# Tuning a nanobody against an HPF/RaiA family protein

The target is an HPF/RaiA family ribosome-associated protein from Chitinophagaceae. The site is a highly polar surface of beta strands, together with neighbouring loops and one side of a helix.

Target sequence: MNIEFQTPYKKVPEKLISLIRNEILEFSHLNKKISKAEVHMREDKDVIMGENIICDIWLTAHGDNIHIHSRAENFELSAKEAIKDLRKKVRQLLKKQSEKISA

Starting nanobody: DVQLVESGGGLVQAGGSLRLSCAASGFTFSKDYMYWGRQAPGKGREWVSGINADGDSIAYASSVKGRFTISRDNAKNTLYLQMNNLKPEDTALYYCARDAIVGPGQTKTYWGQGTQVTVSS

The two are predicted to dock like this:
């Protein structure tokens, strides 16, 4: 399992990065087809007030790719919302895979 | 071509209501995160409310929470903003915005031309 981060200027605390990494590792235990994750966090240059912190997460699974996009007012909230949405998508993928096995 | 066309703006008295619409074309509307932004004269752009592709994750700026309701109709390729209990400080040009995936690890924001909302006291 390969997890990569792109974040600005050490603006993201190491404990937040560790939290995201651990959550994604738990998803890989639930779904062994997940082989890679990319986490991108950035500030929106065109919006100076409100939810201008963007978190994108891409998961690579065999034959399936999941993309989550979230916005929030700070890095912690944007990451938490992205992980919440990602968990929903991973659960949906796992359910879909289970239905293919059962006739 | 990607197009975002806002409508429904106008002049309204404080306490009134308006419903904004954004007609989208030139992309797969149902797959993208959408939001409303606004810009008052002499001020920077403010994010107002956003909604994910499935419509199950919604957020509001604190200044509009409880008064504004965002929604989307993916069958009609339309984004909505119901604005209730309008205040003079809500006066702004309101923009529909799309956060699109344009490449591996890359997203881009597309904006409409905007619709003017003016709230008189």
């Amino acid at each position: 399992m390969n997890i990569e981060f792109q974040t600005p200027y050490k603006k993201v605390p190491e404990k937040l990065i560790s939290l995201i990494r651990n959550e994604i590792l738990e998803f890989s235990h639930l779904n062994k087809k997940i082989s890679k994750a990319e986490v991108h966090m950035r500030e929106d240059k065109d919006v100076i007030m409100g939810e201008n912190i963007i978190c994108d997460i891409w998961l690579t699974a065999h034959g399936d790719n999941i993309h989550i996009h979230s916005r929030a007012e700070n890095f912690e909230l944007s990451a938490k919302e992205a992980i919440k949405d990602l968990r929903k998508k991973v659960r949906q993928l796992l359910k879909k895979q289970s239905e293919k096995i059962s006739a | 071509d990607v197009q975002l066309v806002e409508s429904g703006g106008g002049l309204v008295q404080a306490g009134g209501s308006l419903r904004l619409s954004c007609a989208a074309s030139g992309f797969t509307f149902s797959k993208d995160y959408m939001y409303w932004g606004r810009q008052a004269p002499g001020k920077g752009r403010e994010w107002v409310s956003g909604i994910n592709a499935d419509g199950d994750s919604i957020a509001y700026a604190s200044s509009v929470k409880g008064r504004f309701t965002i929604s989307r109709d993916n069958a009609k390729n339309t984004l909505y903003l119901q604005m209730n209990n309008l205040k003079p400080e809500d006066t702004a040009l309101y923009y529909c915005a799309r956060d699109a995936i344009v490449g591996p690890g890359q997203t881009k924001t597309y904006w409409g031309q905007g619709t003017q909302v003016t709230v008189s006291s």

All structures and changes in binding here come from computation, not measurement. Numbering runs sequentially along each chain, with no antibody scheme. Each trial modifies the best design so far, called the parent.

## Trial 1: Tyr33Ser/Gly105Arg

Tyr33Ser/Gly105Arg is likely a setback. In the parent, Tyr33 of CDR1 rests against target His69 and Arg71, while the backbone of Gly105 in CDR3 hydrogen-bonds to target His40. The variant cannot be placed reliably. Losing the aromatic ring is a plausible cause, but neither substitution is tested alone.

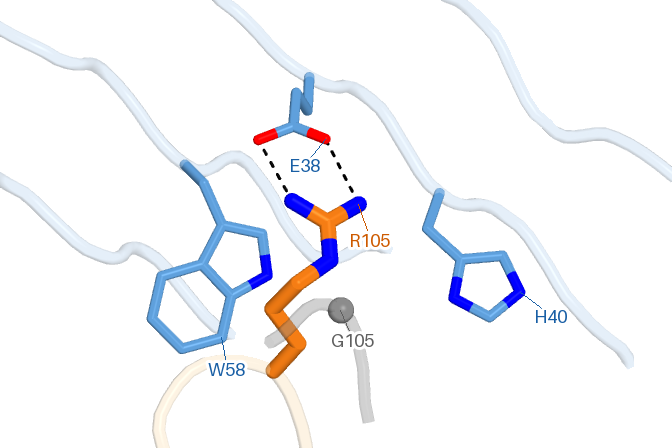
Gly105Arg near target Glu38, His40 and Trp58, with the old residue gray, the new one orange and the target's residues blue. Dashes in these pictures mark polar contacts in a single prediction; only those that persist from model to model count as bonds in the text.

## Trial 2: Tyr33His/Gly105Asn

Relative to the parent, Tyr33His/Gly105Asn is predicted to make a far poorer binder. The same contacts are at stake, and again no dependable pose emerges. Histidine keeps a ring at position 33, though a smaller, more polar one that may cover the target less well.

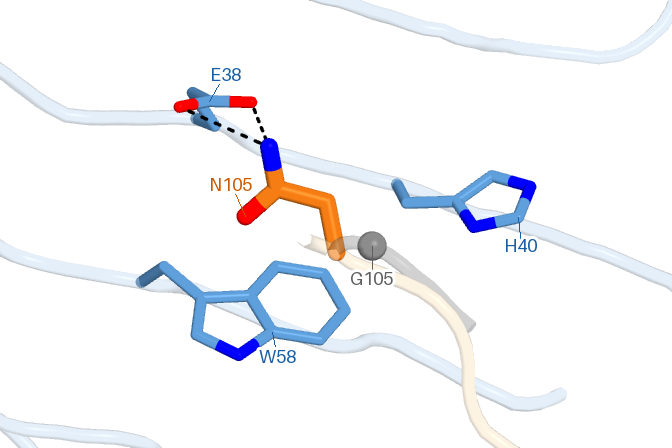
Gly105Asn near target Glu38, His40 and Trp58.

## Trial 3: Asn52Arg/Ser57Asp/Asp99Arg

Built from the parent, the Asn52Arg/Ser57Asp/Asp99Arg variant is computed to bind far more weakly. The CDR2 residues Asn52 and Ser57 only graze the helix, but Asp99 in CDR3 hydrogen-bonds to target His69 and forms a salt bridge with Arg71. The variant's placement is uncertain; arginine at 99 probably turns that attraction into repulsion.

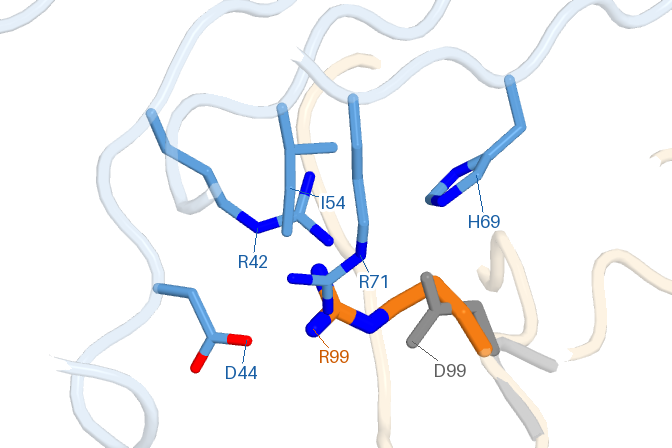
Asp99Arg overlaid on the parent's pose, near target His69 and Arg71.

## Trial 4: Gly105Tyr

Gly105Tyr is likely an improvement. The backbone hydrogen bond to target His40 survives, and the new ring lies against Glu38 and Trp58, presumably covering surface that glycine leaves bare. Binder Tyr35 also gains a hydrogen bond to target Asp44, and binder Thr107 to target Asp56. This variant becomes the parent.

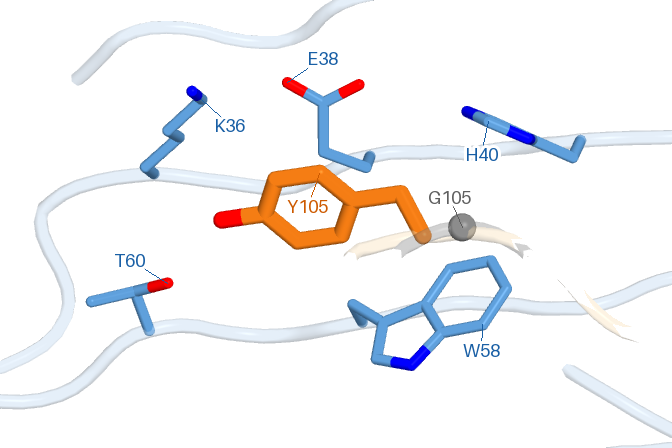
Gly105Tyr among target Glu38, His40 and Trp58.

## Trial 5: Asp54Glu/Tyr105Arg/Thr107Gln

Compared with the new parent, Asp54Glu/Tyr105Arg/Thr107Gln gives a much poorer predicted binder. Glu54 in CDR2 keeps the salt bridge to target Lys89, and Arg105 pairs with target Glu4 and Glu38. However, Gln107 in CDR3 holds only target Arg42, whereas threonine also reaches Asp56 and Trp58, and binder Tyr35 loses its hydrogen bond. These losses may outweigh the new charge pairs.

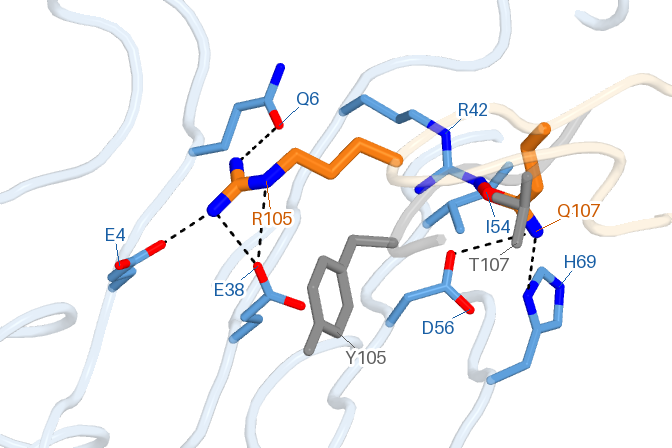
Thr107Gln and Tyr105Arg near target Glu4, Glu38, Arg42 and Asp56.

## Trial 6: Thr107Gln

The Thr107Gln variant is modelled as a weaker binder than its parent. Glutamine still hydrogen-bonds to target Arg42 but gives up Asp56 and Trp58. Binder Tyr35, Tyr105 and Thr109 lose hydrogen bonds, although Ser57 gains one. The compact threonine seems to fit this parent better.

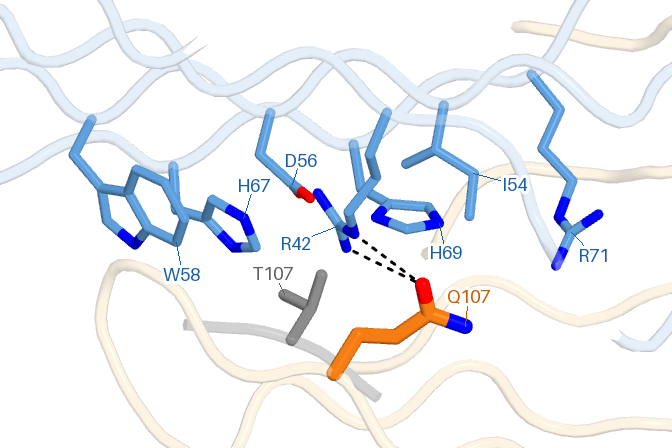
Thr107Gln beside target Arg42, Asp56 and Trp58.

## Trial 7: Ser57Arg

Ser57Arg is likely a step back. Serine hardly meets target Asp85, while arginine reaches Glu81 and the Arg71 backbone. Elsewhere, hydrogen bonds disappear at binder Tyr35 and Tyr105, and between the backbones of framework Arg45 and target Met49. Fitting in the long side chain may strain the rest of the interface.

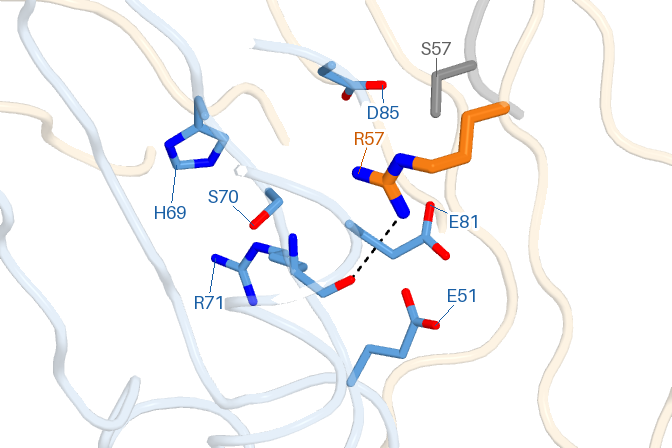
Ser57Arg near target Arg71, Glu81 and Asp85.

## Trial 8: Thr107Ile

Relative to the parent, Thr107Ile is expected to weaken binding. Isoleucine is beta-branched like threonine and stays against target Asp56 and Trp58, but the hydrogen bonds to target Arg42 and Asp56 vanish. These charged neighbours apparently want a polar partner as well as a matching shape.

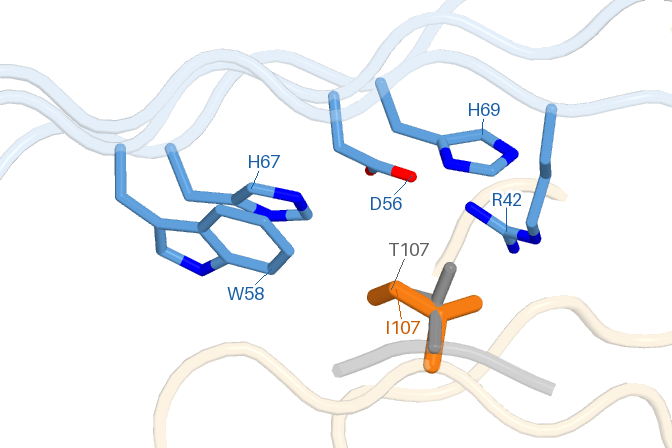
Thr107Ile beside target Arg42, Asp56 and Trp58.

## Trial 9: Tyr33Phe

The Tyr33Phe variant is predicted to bind neither more nor less strongly than the parent. Its ring still covers target His69 and Arg71 and adds Ser70. The nanobody shifts, trading contacts around target Ile48 and Met49 for others through framework Trp47. The hydroxyl looks dispensable here, but the parent keeps tyrosine.

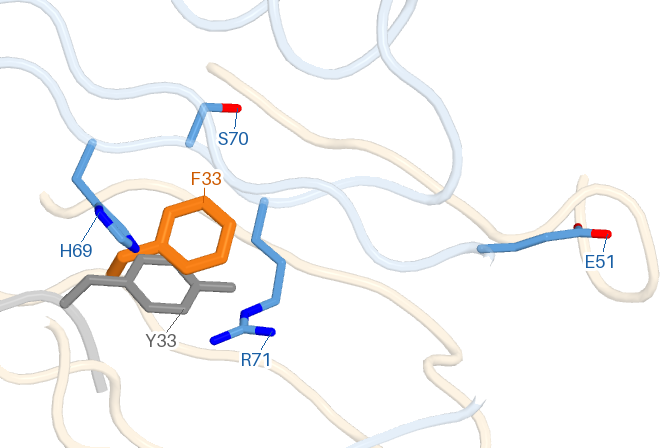
Tyr33Phe against target His69, Ser70 and Arg71.

## Trial 10: Gln106Trp/Thr107Gln/Thr109Arg

Gln106Trp/Thr107Gln/Thr109Arg is likely a major setback. Within CDR3, Trp106 finds no lasting partner and Gln107 loses threonine's hydrogen bonds. Arg109 forms salt bridges with target Asp44 and Asp46, but sits close to the positive Arg71, to which Thr109 hydrogen-bonds in the parent. The pose moves and binder Tyr33 leaves that arginine, perhaps partly through this repulsion.

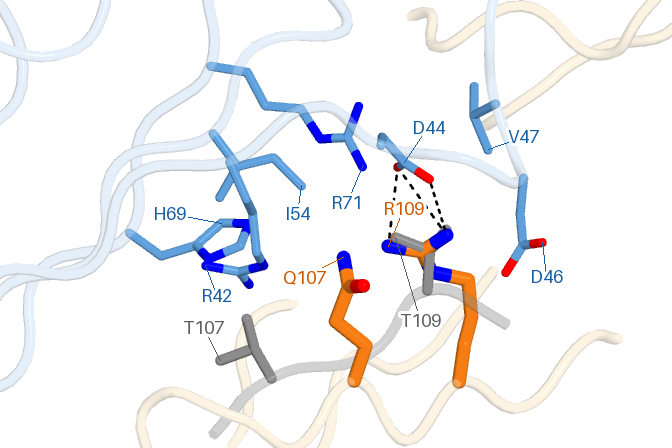
Thr107Gln and Thr109Arg near target Arg42, Asp44, Asp46 and Arg71.

## Trial 11: Tyr33Ser/Tyr105Val

Against the parent, Tyr33Ser/Tyr105Val makes a far poorer binder in the prediction. Val105 retains the contacts with target Glu38, His40 and Trp58, whereas Ser33 only brushes target His69 and loses Arg71. That points toward the missing ring at 33, without clearing valine.

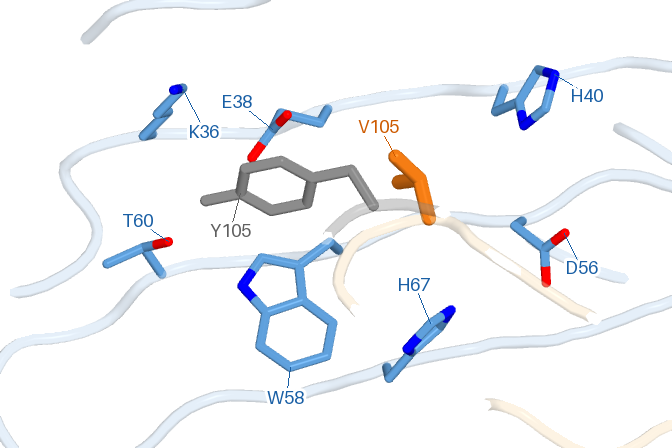
Tyr105Val among target Glu38, His40 and Trp58.

## Trial 12: Tyr35Trp/Tyr105Arg/Thr107Gln

Built from the same parent, Tyr35Trp/Tyr105Arg/Thr107Gln is computed to be the stronger binder. Trp35 in CDR1 gives up the hydrogen bond to target Asp44 but spans Val47 as well as Arg71. Arg105 forms a salt bridge with target Glu38 and leans on Trp58, while Gln107 hydrogen-bonds to target Arg42, Asp56 and His69. Binder Tyr33 gains a hydrogen bond to the target's Arg71 backbone.

Thr107Gln hurts alone in trial 6, and trial 5 fares badly with both of these CDR3 substitutions. The larger ring at 35 may seat the nanobody so that they fit, although Tyr35Trp is never isolated. All three carry forward.

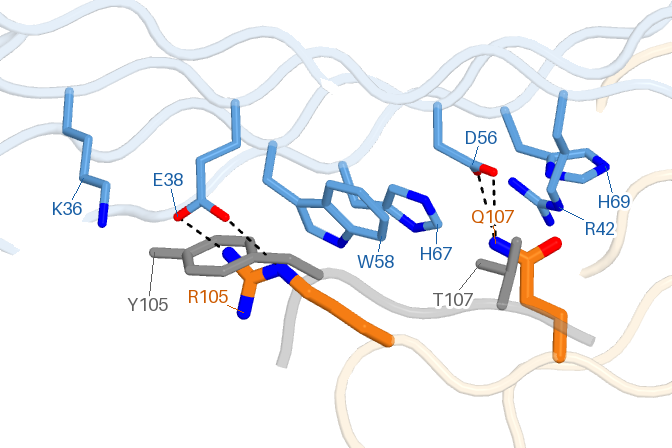
Thr107Gln and Tyr105Arg near target Glu38, Arg42, Asp56, Trp58 and His69.

## Trial 13: Asp99Lys/Ile101Asn/Gln107Ile

Asp99Lys/Ile101Asn/Gln107Ile is likely a large step back. No reliable pose is found. Judging from the parent, Lys99 would face the like-charged target Arg71, Asn101 would replace a nonpolar CDR3 contact with target His67, and Ile107 could not make glutamine's hydrogen bonds.

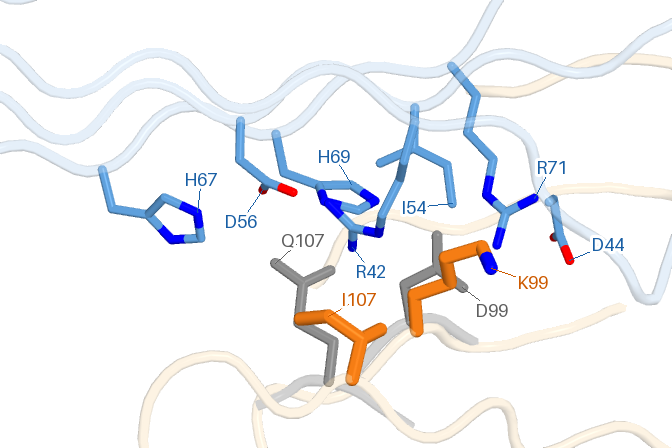
Asp99Lys and Gln107Ile overlaid on the parent's pose, near target Arg42, Asp56, His69 and Arg71.

## Trial 14: Ala59Gly/Asp99Asn/Gln107Leu

Relative to the parent, Ala59Gly/Asp99Asn/Gln107Leu sharply lowers predicted binding. Asn99 keeps the hydrogen bond to target His69 but lacks the charge to pair with Arg71. Leu107 swaps hydrogen bonds for nonpolar contact with target Trp58 and His67, Gly59 in CDR2 loses target Ala72, and the nanobody moves. The lost polar interactions probably contribute.

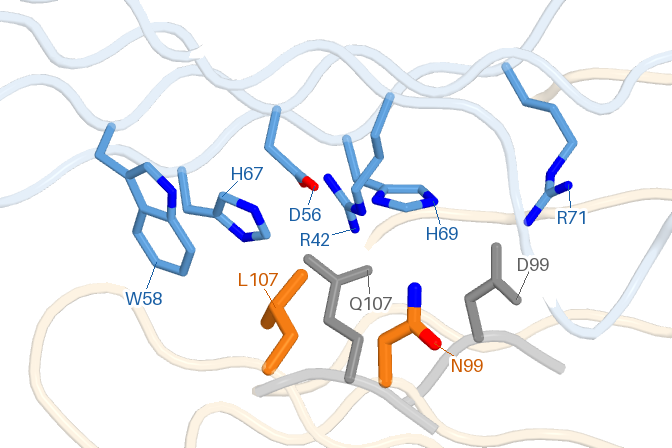
Gln107Leu and Asp99Asn near target Trp58, His67, His69 and Arg71.

## Trial 15: Tyr33Ala/Ile58Pro

The Tyr33Ala/Ile58Pro variant is expected to bind much more weakly than its parent. It has no trustworthy placement. Alanine cannot cover target His69, Ser70 and Arg71 as tyrosine does. Binder Ile58 only skims target Glu81, but proline there could distort the CDR2 backbone.

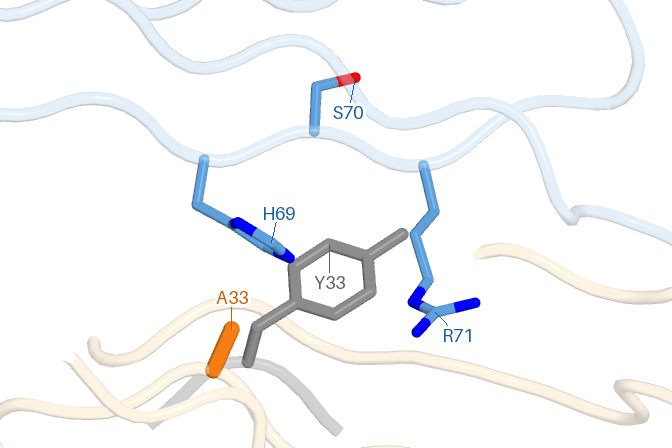
Tyr33Ala beside target His69, Ser70 and Arg71.

## Trial 16: Trp35Ile/Asn52Glu/Gln107Asn

Trp35Ile/Asn52Glu/Gln107Asn is likely a severe setback. Without a settled pose, the reasons are conjecture. Ile35 offers less surface to target Val47 and Arg71, Glu52 puts an acid where asparagine hydrogen-bonds to target Asp85, and Asn107 may be too short to reach glutamine's partners.

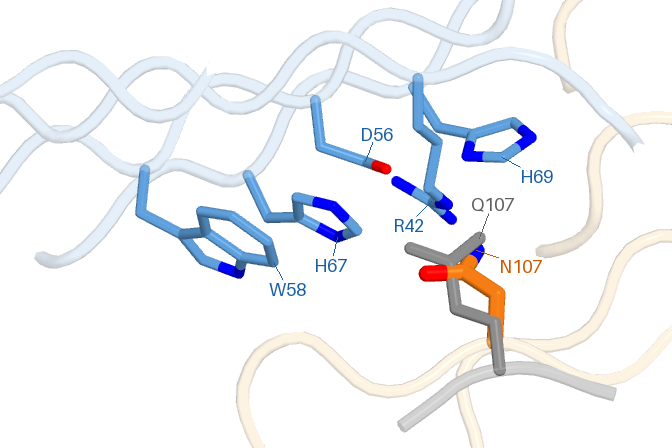
Gln107Asn overlaid on the parent's pose, near target Arg42, Asp56 and His69.

## Trial 17: Asp54Glu/Ile101Pro

Relative to the parent, Asp54Glu/Ile101Pro is predicted to make a better binder. Glu54 keeps the salt bridge to target Lys89 but approaches the negative Asp85, and Pro101 loses the contact with target His67. Binder Thr109 gains a hydrogen bond to target Arg71, while binder Ala59 leaves target Ala72. These contacts do not clearly explain the gain; proline might stiffen CDR3 in a useful shape. Both substitutions are kept.

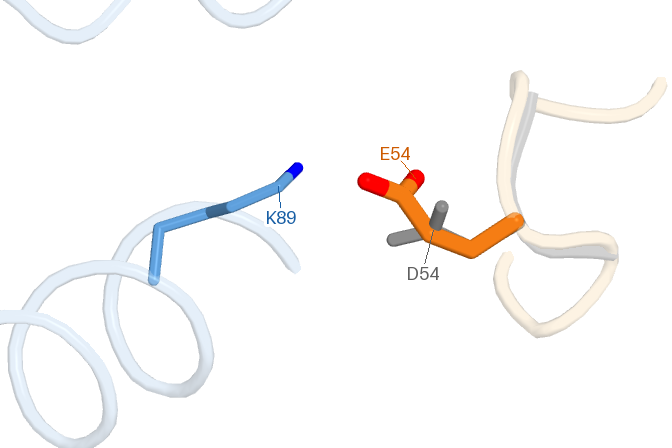
Asp54Glu beside target Lys89.

## Trial 18: Tyr33Asp

Built from this parent, the Tyr33Asp variant is modelled as by far the weaker binder. Aspartate keeps none of tyrosine's contacts with target His69, Ser70 and Arg71, and the framework contacts rearrange. This single substitution suggests that a negative charge cannot stand in for the ring, even beside an arginine.

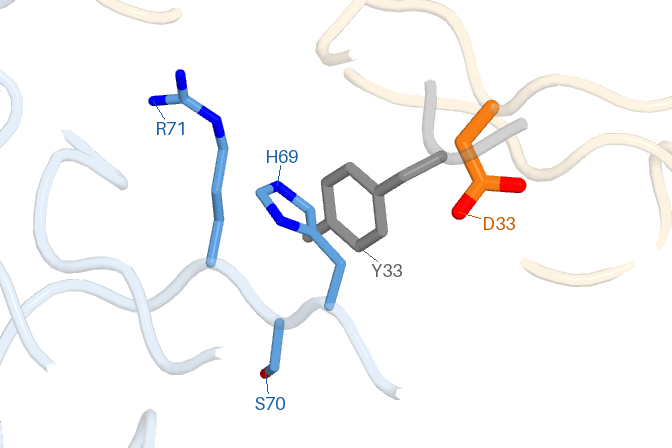
Tyr33Asp near target His69, Ser70 and Arg71.

## Trial 19: Tyr33Gly/Asn52Tyr/Asp56Gln

Tyr33Gly/Asn52Tyr/Asp56Gln is likely a major setback. Gly33 makes no stable contact. Tyr52 reaches target Arg71 but forfeits the hydrogen bond to Asp85, and neutralizing binder Asp56 in CDR2 removes its salt bridge with target Lys88. A ring supplied from another position apparently cannot offset these losses.

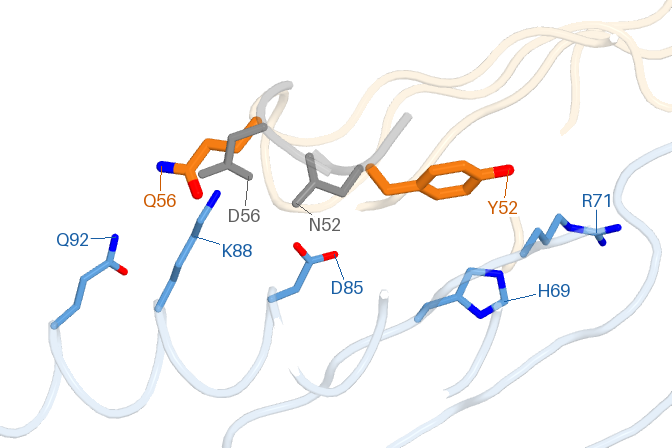
Asp56Gln and Asn52Tyr near target Arg71, Asp85, Lys88 and Gln92.

## The resulting design

The best design comes from trial 17 and is predicted to bind far better than the start, with a confidently modelled interface. It carries Tyr35Trp/Asp54Glu/Ile101Pro/Gly105Arg/Thr107Gln.

Final nanobody: DVQLVESGGGLVQAGGSLRLSCAASGFTFSKDYMWWGRQAPGKGREWVSGINAEGDSIAYASSVKGRFTISRDNAKNTLYLQMNNLKPEDTALYYCARDAPVGPRQQKTYWGQGTQVTVSS

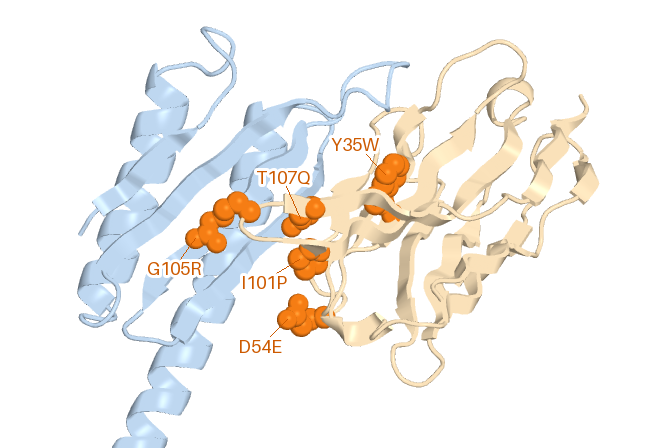
The final complex, with the target pale blue, the binder pale orange and side chains that differ from the start as orange spheres.

## What this target wants

The predictions favor a binder centred on target His69 and Arg71. That means a large aromatic ring at binder position 33, tyrosine or phenylalanine, and a negative charge at 99. Tryptophan at 35 extends the contact to target Val47, at least in combination with binder Arg105 and Gln107.

In CDR3, position 105 does well with a side chain that reaches target Glu38 and Trp58. Position 107 favors one that hydrogen-bonds to target Asp56: threonine or glutamine, depending on the other substitutions. At the edges, binder acids at 54 and 56 meet target Lys89 and Lys88, and framework Arg45 pairs backbone to backbone with target Ile48 and Met49.

The predictions disfavor small residues at 33, nonpolar ones at 107 and arginine at 57. Positive charge at 99 or 109, close to target Arg71, also looks best avoided, though that evidence comes only from combined substitutions.